Student: Which surface of the target does this nanobody cover?

Tutor: Mainly strands and loops of a bacterial protein, the molybdopterin synthase sulfur carrier subunit.

Student: Here are the sequences, numbered sequentially rather than by an antibody scheme.

Target: MKIKVKYFLNFKKISGHSKEELFFKNEEVNVQDVFKVLNNKYQIEYKKVVSTGIVMVNNRSINQLKKENTILKDGDELIILPMISGG

Starting nanobody: QVKLEESGGGSVQTGGSLRLTCAASGRNIIILYMGWFRQAPGKEREFVSGILWSDGRTGYADSVKGRFTISRDNAKNTVDLQMNSLKPEDTAIYYCAAIARREDDPRGHTYMYWGQGTQVTVSS

Modelled complex:
Amino acid sequence: MKIKVKYFLNFKKISGHSKEELFFKNEEVNVQDVFKVLNNKYQIEYKKVVSTGIVMVNNRSINQLKKENTILKDGDELIILPMISGG
Amino acid sequence: QVKLEESGGGSVQTGGSLRLTCAASGRNIIILYMGWFRQAPGKEREFVSGILWSDGRTGYADSVKGRFTISRDNAKNTVDLQMNSLKPEDTAIYYCAAIARREDDPRGHTYMYWGQGTQVTVSS
């Protein structure tokens, strides 16, 4: 299974990429599984990202889905961008 | 292709107000996020304010919280930044940014787009 990750703003600097393809052998992959890889490679932690930024799958925020348990499909795009909460 | 156009920049004295508008245009676009960033001379571009299109959640940099208000018009694909109680430290080029994709392309990629910028100058 192939998952595309797009990095914007400071996450682009942290990862060293504007985009990256991650490959998983598992038949079922969720957002938390992707963040385990991102944390291992770049110290990009799920909890910190969601407290200070936005995680989207394709065109929807994971807050409107199942958050870290959102199931991904082959070729899905996970977007990470910073947003300072003030809401 | 998405195009962003900023307007509303200009010069104002300390304590004054300005309203910036950014309009996103393009065929069959889906906006995911729009926001404002600024860059003062000799400094890095910094986040000012943003709004998530899916649920309307807003965010502000600490330096502008309470003085600036972001709002959107879904029908027009516009975002406004109302800037009150302006200070000389707010002097910068203000850039609109959007994250968007095209709805008519099922393999359409999501991109971040930038406007050309509008100058805001706050004098003492």

Tutor: Every structure and effect we discuss is computed, not measured. Each variant is compared with the reference, the best design so far.

Student: Take H to W at position 109 and Y to E at position 111, in CDR3. The old residues graze the target's K6 and F8, respectively.

Tutor: Binding is predicted to improve greatly, making this the reference. W109 lies against the target's K4, K6, K19 and E21, while E111 forms a salt bridge with K6. Lysines offer both greasy stems and positive tips, so either edit could help.

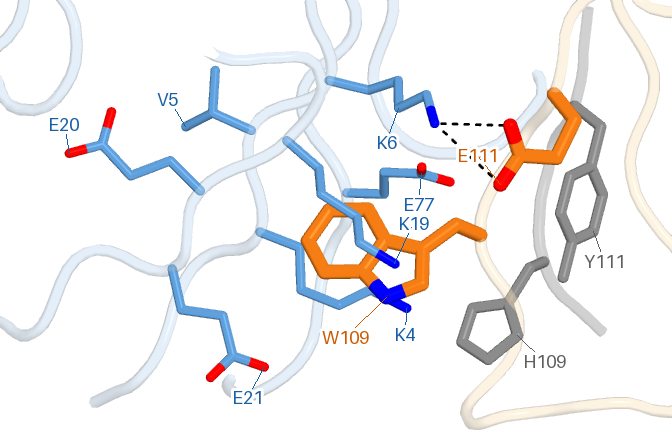
Edits at 109 and 111 near K4, K6, K19 and E21, with old side chains gray, new ones orange and target residues blue. Dashes in these pictures mark polar contacts in a single prediction; the text goes by what most predictions agree on, which may be fewer bonds.

Student: What about T to V at position 110? Its backbone bonds to target K6 and E77, and its side chain bonds to E77 and touches F8 and I79.

Tutor: That is predicted to impair binding. Valine keeps the backbone bonds, but probably suffers from lacking a hydroxyl for E77.

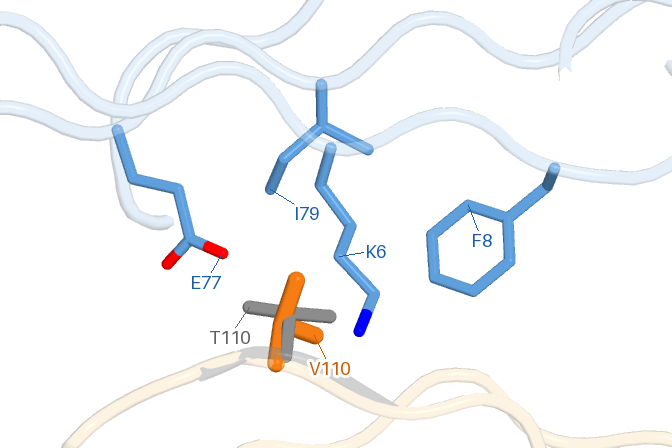
T to V at position 110, beside K6 and E77.

Student: And S to Y at position 54, in CDR2, where serine hydrogen-bonds to target Q64?

Tutor: Predicted binding is essentially unchanged, so the reference stays. Tyrosine contacts target M56, S61 and Q64 and bonds to S61, perhaps offsetting the lost bonds.

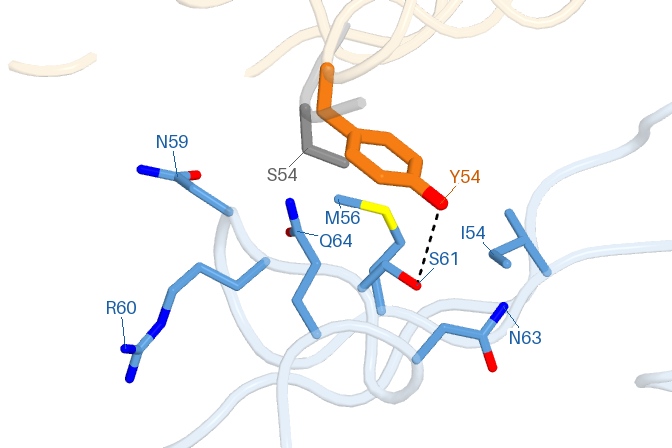
S to Y at position 54, near S61 and Q64.

Student: Consider L to S at position 32, L to Q at position 52 and E to I at position 111. CDR1's L32 touches target M56 and N59, L52 touches I54 and M56, and E111 pairs with K6.

Tutor: Together they are predicted to impair binding severely. S32 retains only M56, Q52 only I54, and the salt bridge disappears. Any of these losses could matter.

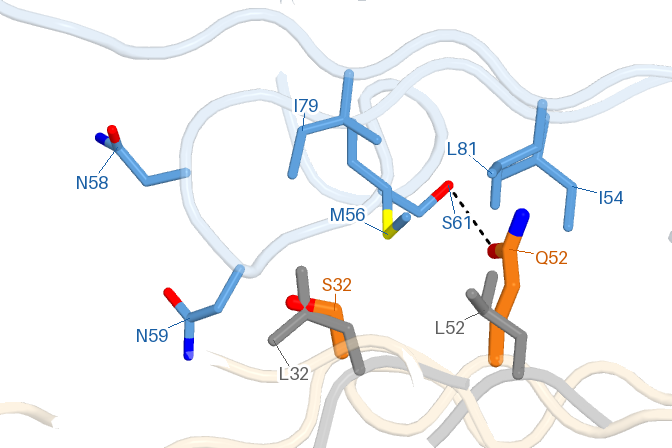
Edits at 32 and 52, around I54, M56 and N59.

Student: How about G to S at position 50, I to V at position 99 and W to L at position 109? Glycine skims target I84, isoleucine meets F8 and L81, and tryptophan covers the lysines.

Tutor: Predicted binding is heavily impaired. V99 keeps its partners and S50 hardly engages, while L109 only brushes K6 and K19. Losing the ring is the likeliest cause, though it isn't isolated here.

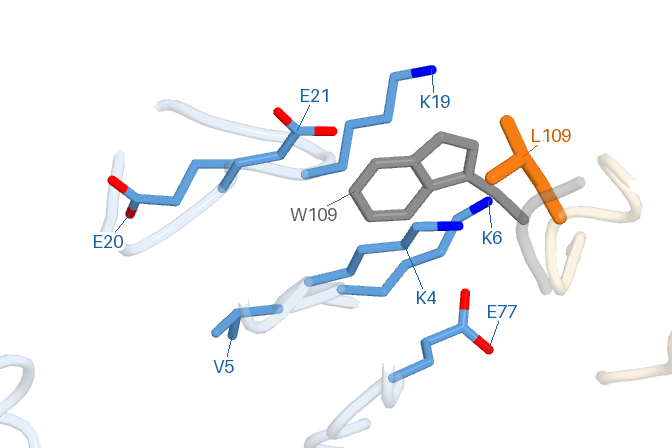
W to L at position 109, near K6 and K19.

Student: What of L to W at position 52, against target I54 and M56?

Tutor: It is predicted to impair binding. Tryptophan also reaches target L81 and I84, but the binder's S54 loses a bond to Q64, so the bulk may displace its neighbours.

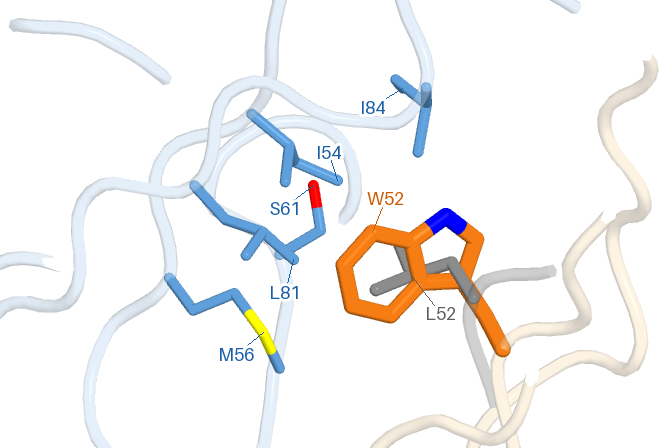
L to W at position 52, among I54, M56 and I84.

Student: And T to S at position 110, where threonine bonds to target K6 and E77 and touches F8 and I79?

Tutor: This is predicted to improve binding and becomes the reference. Serine keeps the bonds while giving up the F8 and I79 contacts, and the binder's R101 gains a bond to target N58. Dropping the methyl may let the loop settle.

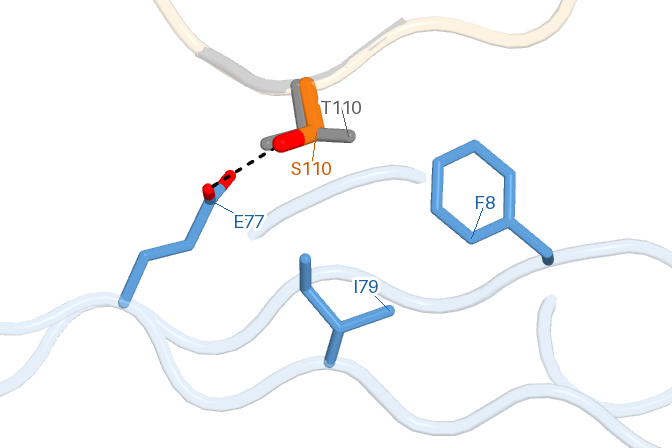
T to S at position 110, near E77 and I79.

Student: Suppose we combine W to Y at position 109, on the target's lysines, with S to T at position 110, bonded to K6 and E77.

Tutor: The pair is predicted to impair binding sharply. Y109 merely grazes K19, and backbone bonds vanish from position 110 to E77 and from binder G108 to target K4. A smaller ring may not suffice, though threonine could share the blame.

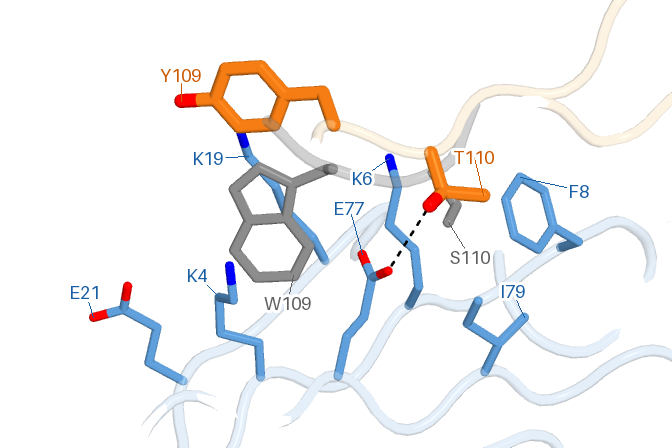
Edits at 109 and 110, near K4, K19 and E77.

Student: Take L to V at position 32, S to Y at position 54 and R to K at position 57. Leucine touches target M56 and N59, serine bonds to S61 and Q64, and arginine skirts I54 and I84.

Tutor: Predicted binding holds about level, and the reference stands. V32 keeps both partners, Y54 trades its bonds for contact with target R60, and K57 stays peripheral.

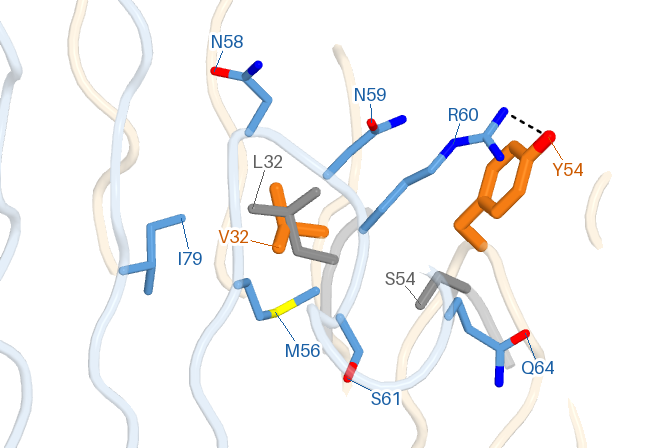
Edits at 32 and 54, near M56, N59 and R60.

Student: What about W to N at position 109 alone, where the ring covers target K4, K6, K19 and E21?

Tutor: That single edit is predicted to impair binding greatly. Asparagine scarcely reaches the target, suggesting that tryptophan's broad face matters in itself.

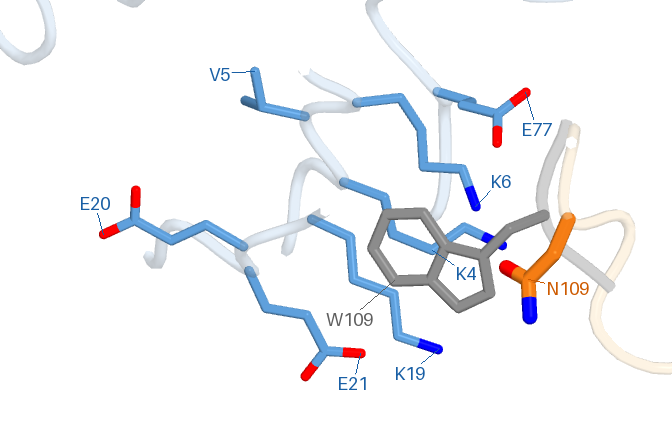
W to N at position 109, near K4 and K6.

Student: Now I to H at position 30, R to I at position 101 and E to A at position 111. Isoleucine grazes target N59, arginine binds N58 and E77, and glutamate pairs with K6.

Tutor: The prediction is much impaired binding. H30 stays marginal, I101 has no stable partner, and A111 only skims F8. Removing both salt bridges plausibly explains it.

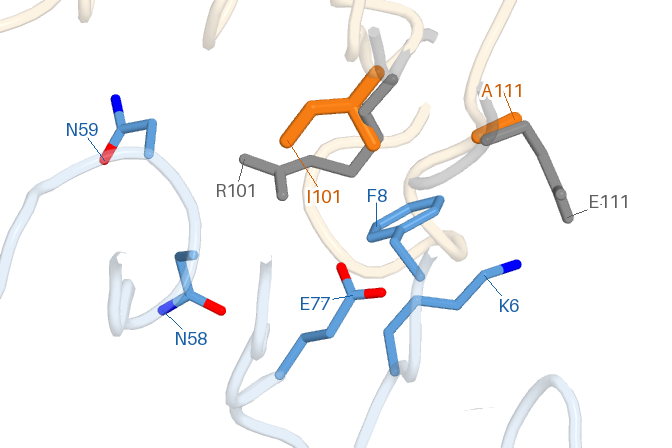
Edits at 101 and 111, near K6, N58 and E77.

Student: And W to L at position 109 with E to N at position 111, from the target's lysine patch and the K6 salt bridge?

Tutor: These are predicted to impair binding markedly. Both new residues make only glancing contact, and binder R101 lets go of N58 and E77, hinting at a wider CDR3 shift.

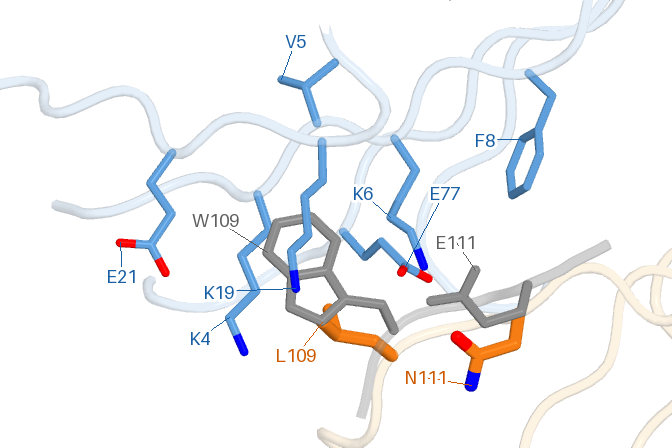
Edits at 109 and 111, around K4, K6 and K19.

Student: Consider Y to F at position 33, W to D at position 109 and E to Y at position 111. Y33 touches target L81 and I84, while the others engage the lysines.

Tutor: Binding is predicted to be strongly impaired. F33 keeps its contacts, but Y111 loses the K6 bridge. D109 bridges to K4 and K19 yet sits near the target's acidic E77. Those new bridges apparently cannot cover the losses.

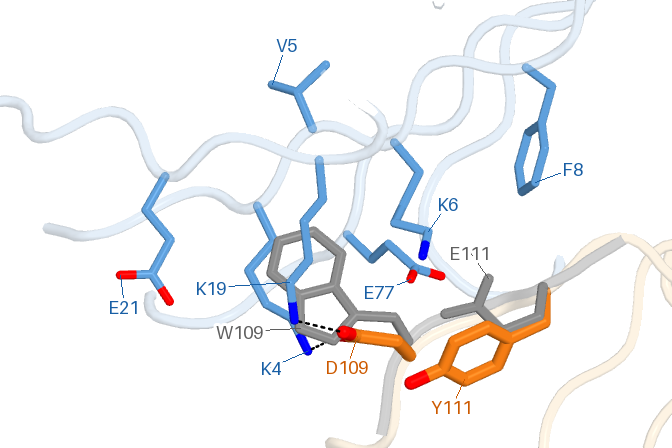
Edits at 109 and 111, near K4, K19 and E77.

Student: What about W to D at position 109, on those lysines, with S to T at position 110, bonded to K6 and E77?

Tutor: They are predicted to impair binding substantially. Here aspartate forms no salt bridge, and the backbone bonds to target K4 and E77 disappear, suggesting a loosened loop.

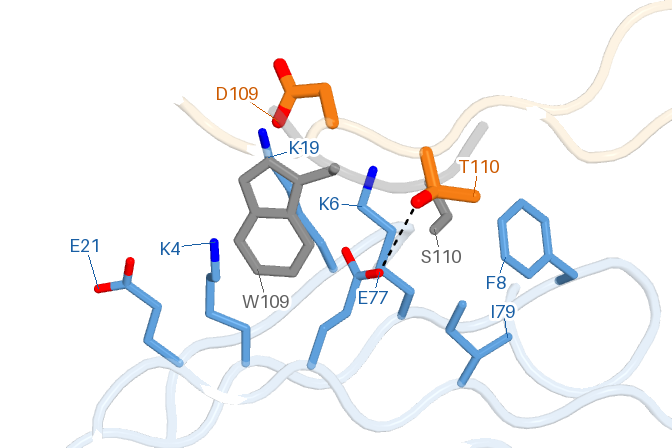
Edits at 109 and 110, near K6, K19 and E77.

Student: Try Y to V at position 33, against target L81 and I84, and S to E at position 110, bonded to K6 and E77.

Tutor: Predicted binding is greatly impaired. V33 keeps its partners and adds target M83, but E110 puts negative charge beside E77, making repulsion the likelier culprit.

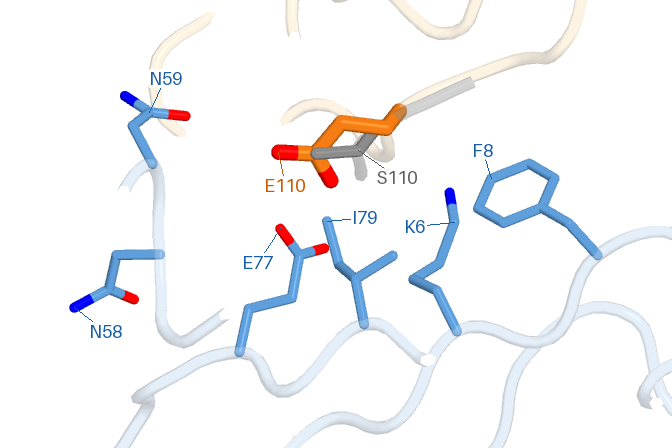
S to E at position 110, beside E77.

Student: How about R to M at position 101, S to W at position 110 and E to R at position 111? These currently hold target N58, E77 and K6.

Tutor: The combination is predicted to impair binding drastically. The model cannot place the binder reliably, so contacts offer no explanation. Crowding at 110 or repulsion from K6 are only guesses.

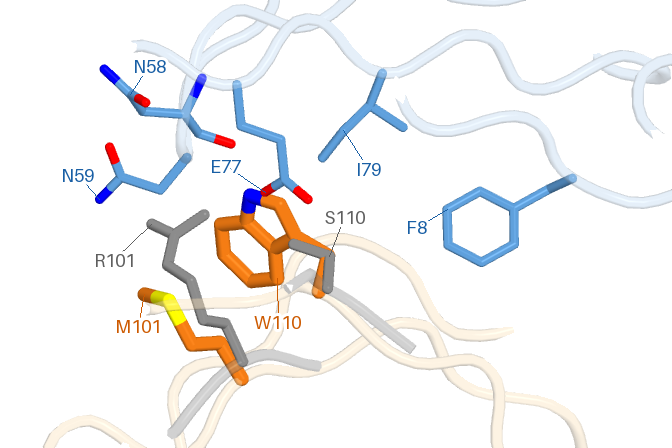
Edits at 101 and 110 laid onto the reference's pose, near N58 and E77.

Student: Take Y to F at position 33, S to Y at position 54 and R to K at position 57. Tyrosine touches target L81 and I84, serine bonds to S61 and Q64, and arginine skirts I54 and I84.

Tutor: This set is predicted to improve binding and becomes the reference. F33 keeps its partners, Y54 rests on R60, and K57 has no consistent contact. The latter two edits appeared in a neutral variant, so F33 may suit this greasy patch, but that variant also carried V32.

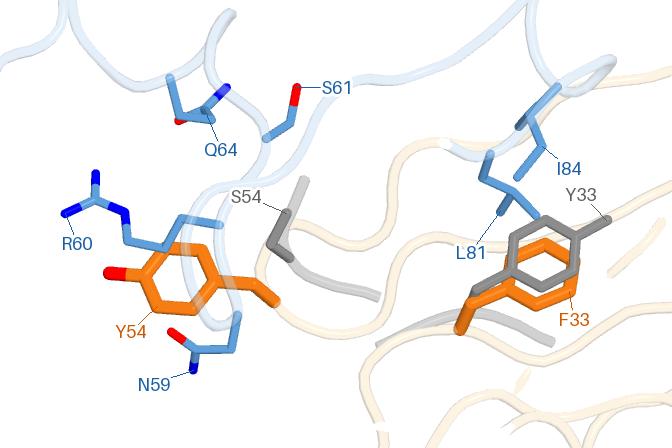
Edits at 33 and 54, near R60, L81 and I84.

Student: And L to V at position 32, touching target M56 and N59, with R to L at position 107, whose backbone bonds to K4?

Tutor: Binding is predicted to improve, so both edits are kept. V32 retains its partners, L107 only brushes K4, and binder I30 and L52 gain contact with N59 and M56, respectively. Removing positive charge near the lysines might help, but neither edit is isolated.

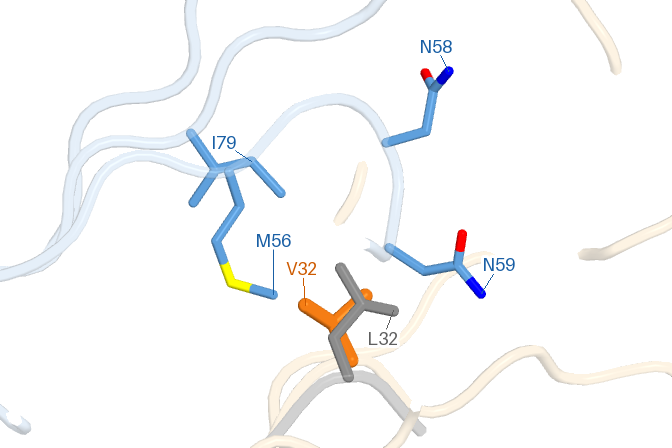
L to V at position 32, near M56 and N59.

Student: Which design comes out best overall?

Tutor: That last variant, predicted to bind far better than the start: QVKLEESGGGSVQTGGSLRLTCAASGRNIIIVFMGWFRQAPGKEREFVSGILWYDGKTGYADSVKGRFTISRDNAKNTVDLQMNSLKPEDTAIYYCAAIARREDDPLGWSEMYWGQGTQVTVSS

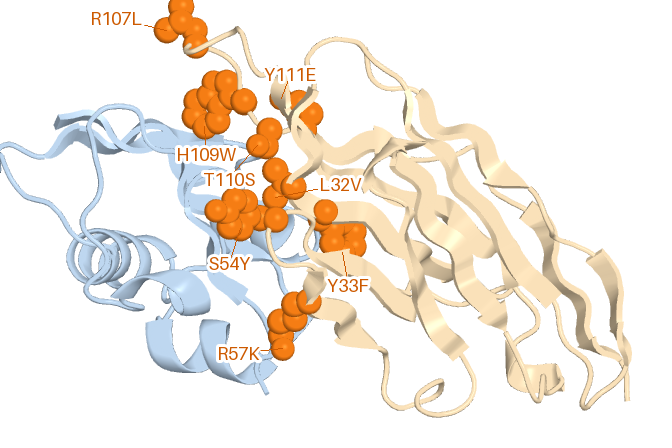
The final complex, with target pale blue, binder pale orange and changed side chains as orange spheres.

Student: What does this target want from a binder?

Tutor: The predictions favor tryptophan at binder position 109, spread over target K4, K19 and E21, and a small hydroxyl side chain at 110 for E77, amid backbone bonds to K4, K6 and E77. With less direct evidence, they favor glutamate at 111 for K6 and arginine at 101 near N58. Hydrophobic binder residues at 32, 33, 52, 99 and 112 cover the target's F8, L9, I54, M56, L81 and I84. The predictions discourage shrinking 109, enlarging 52 to tryptophan, losing the hydroxyl at 110 and placing acid beside E77.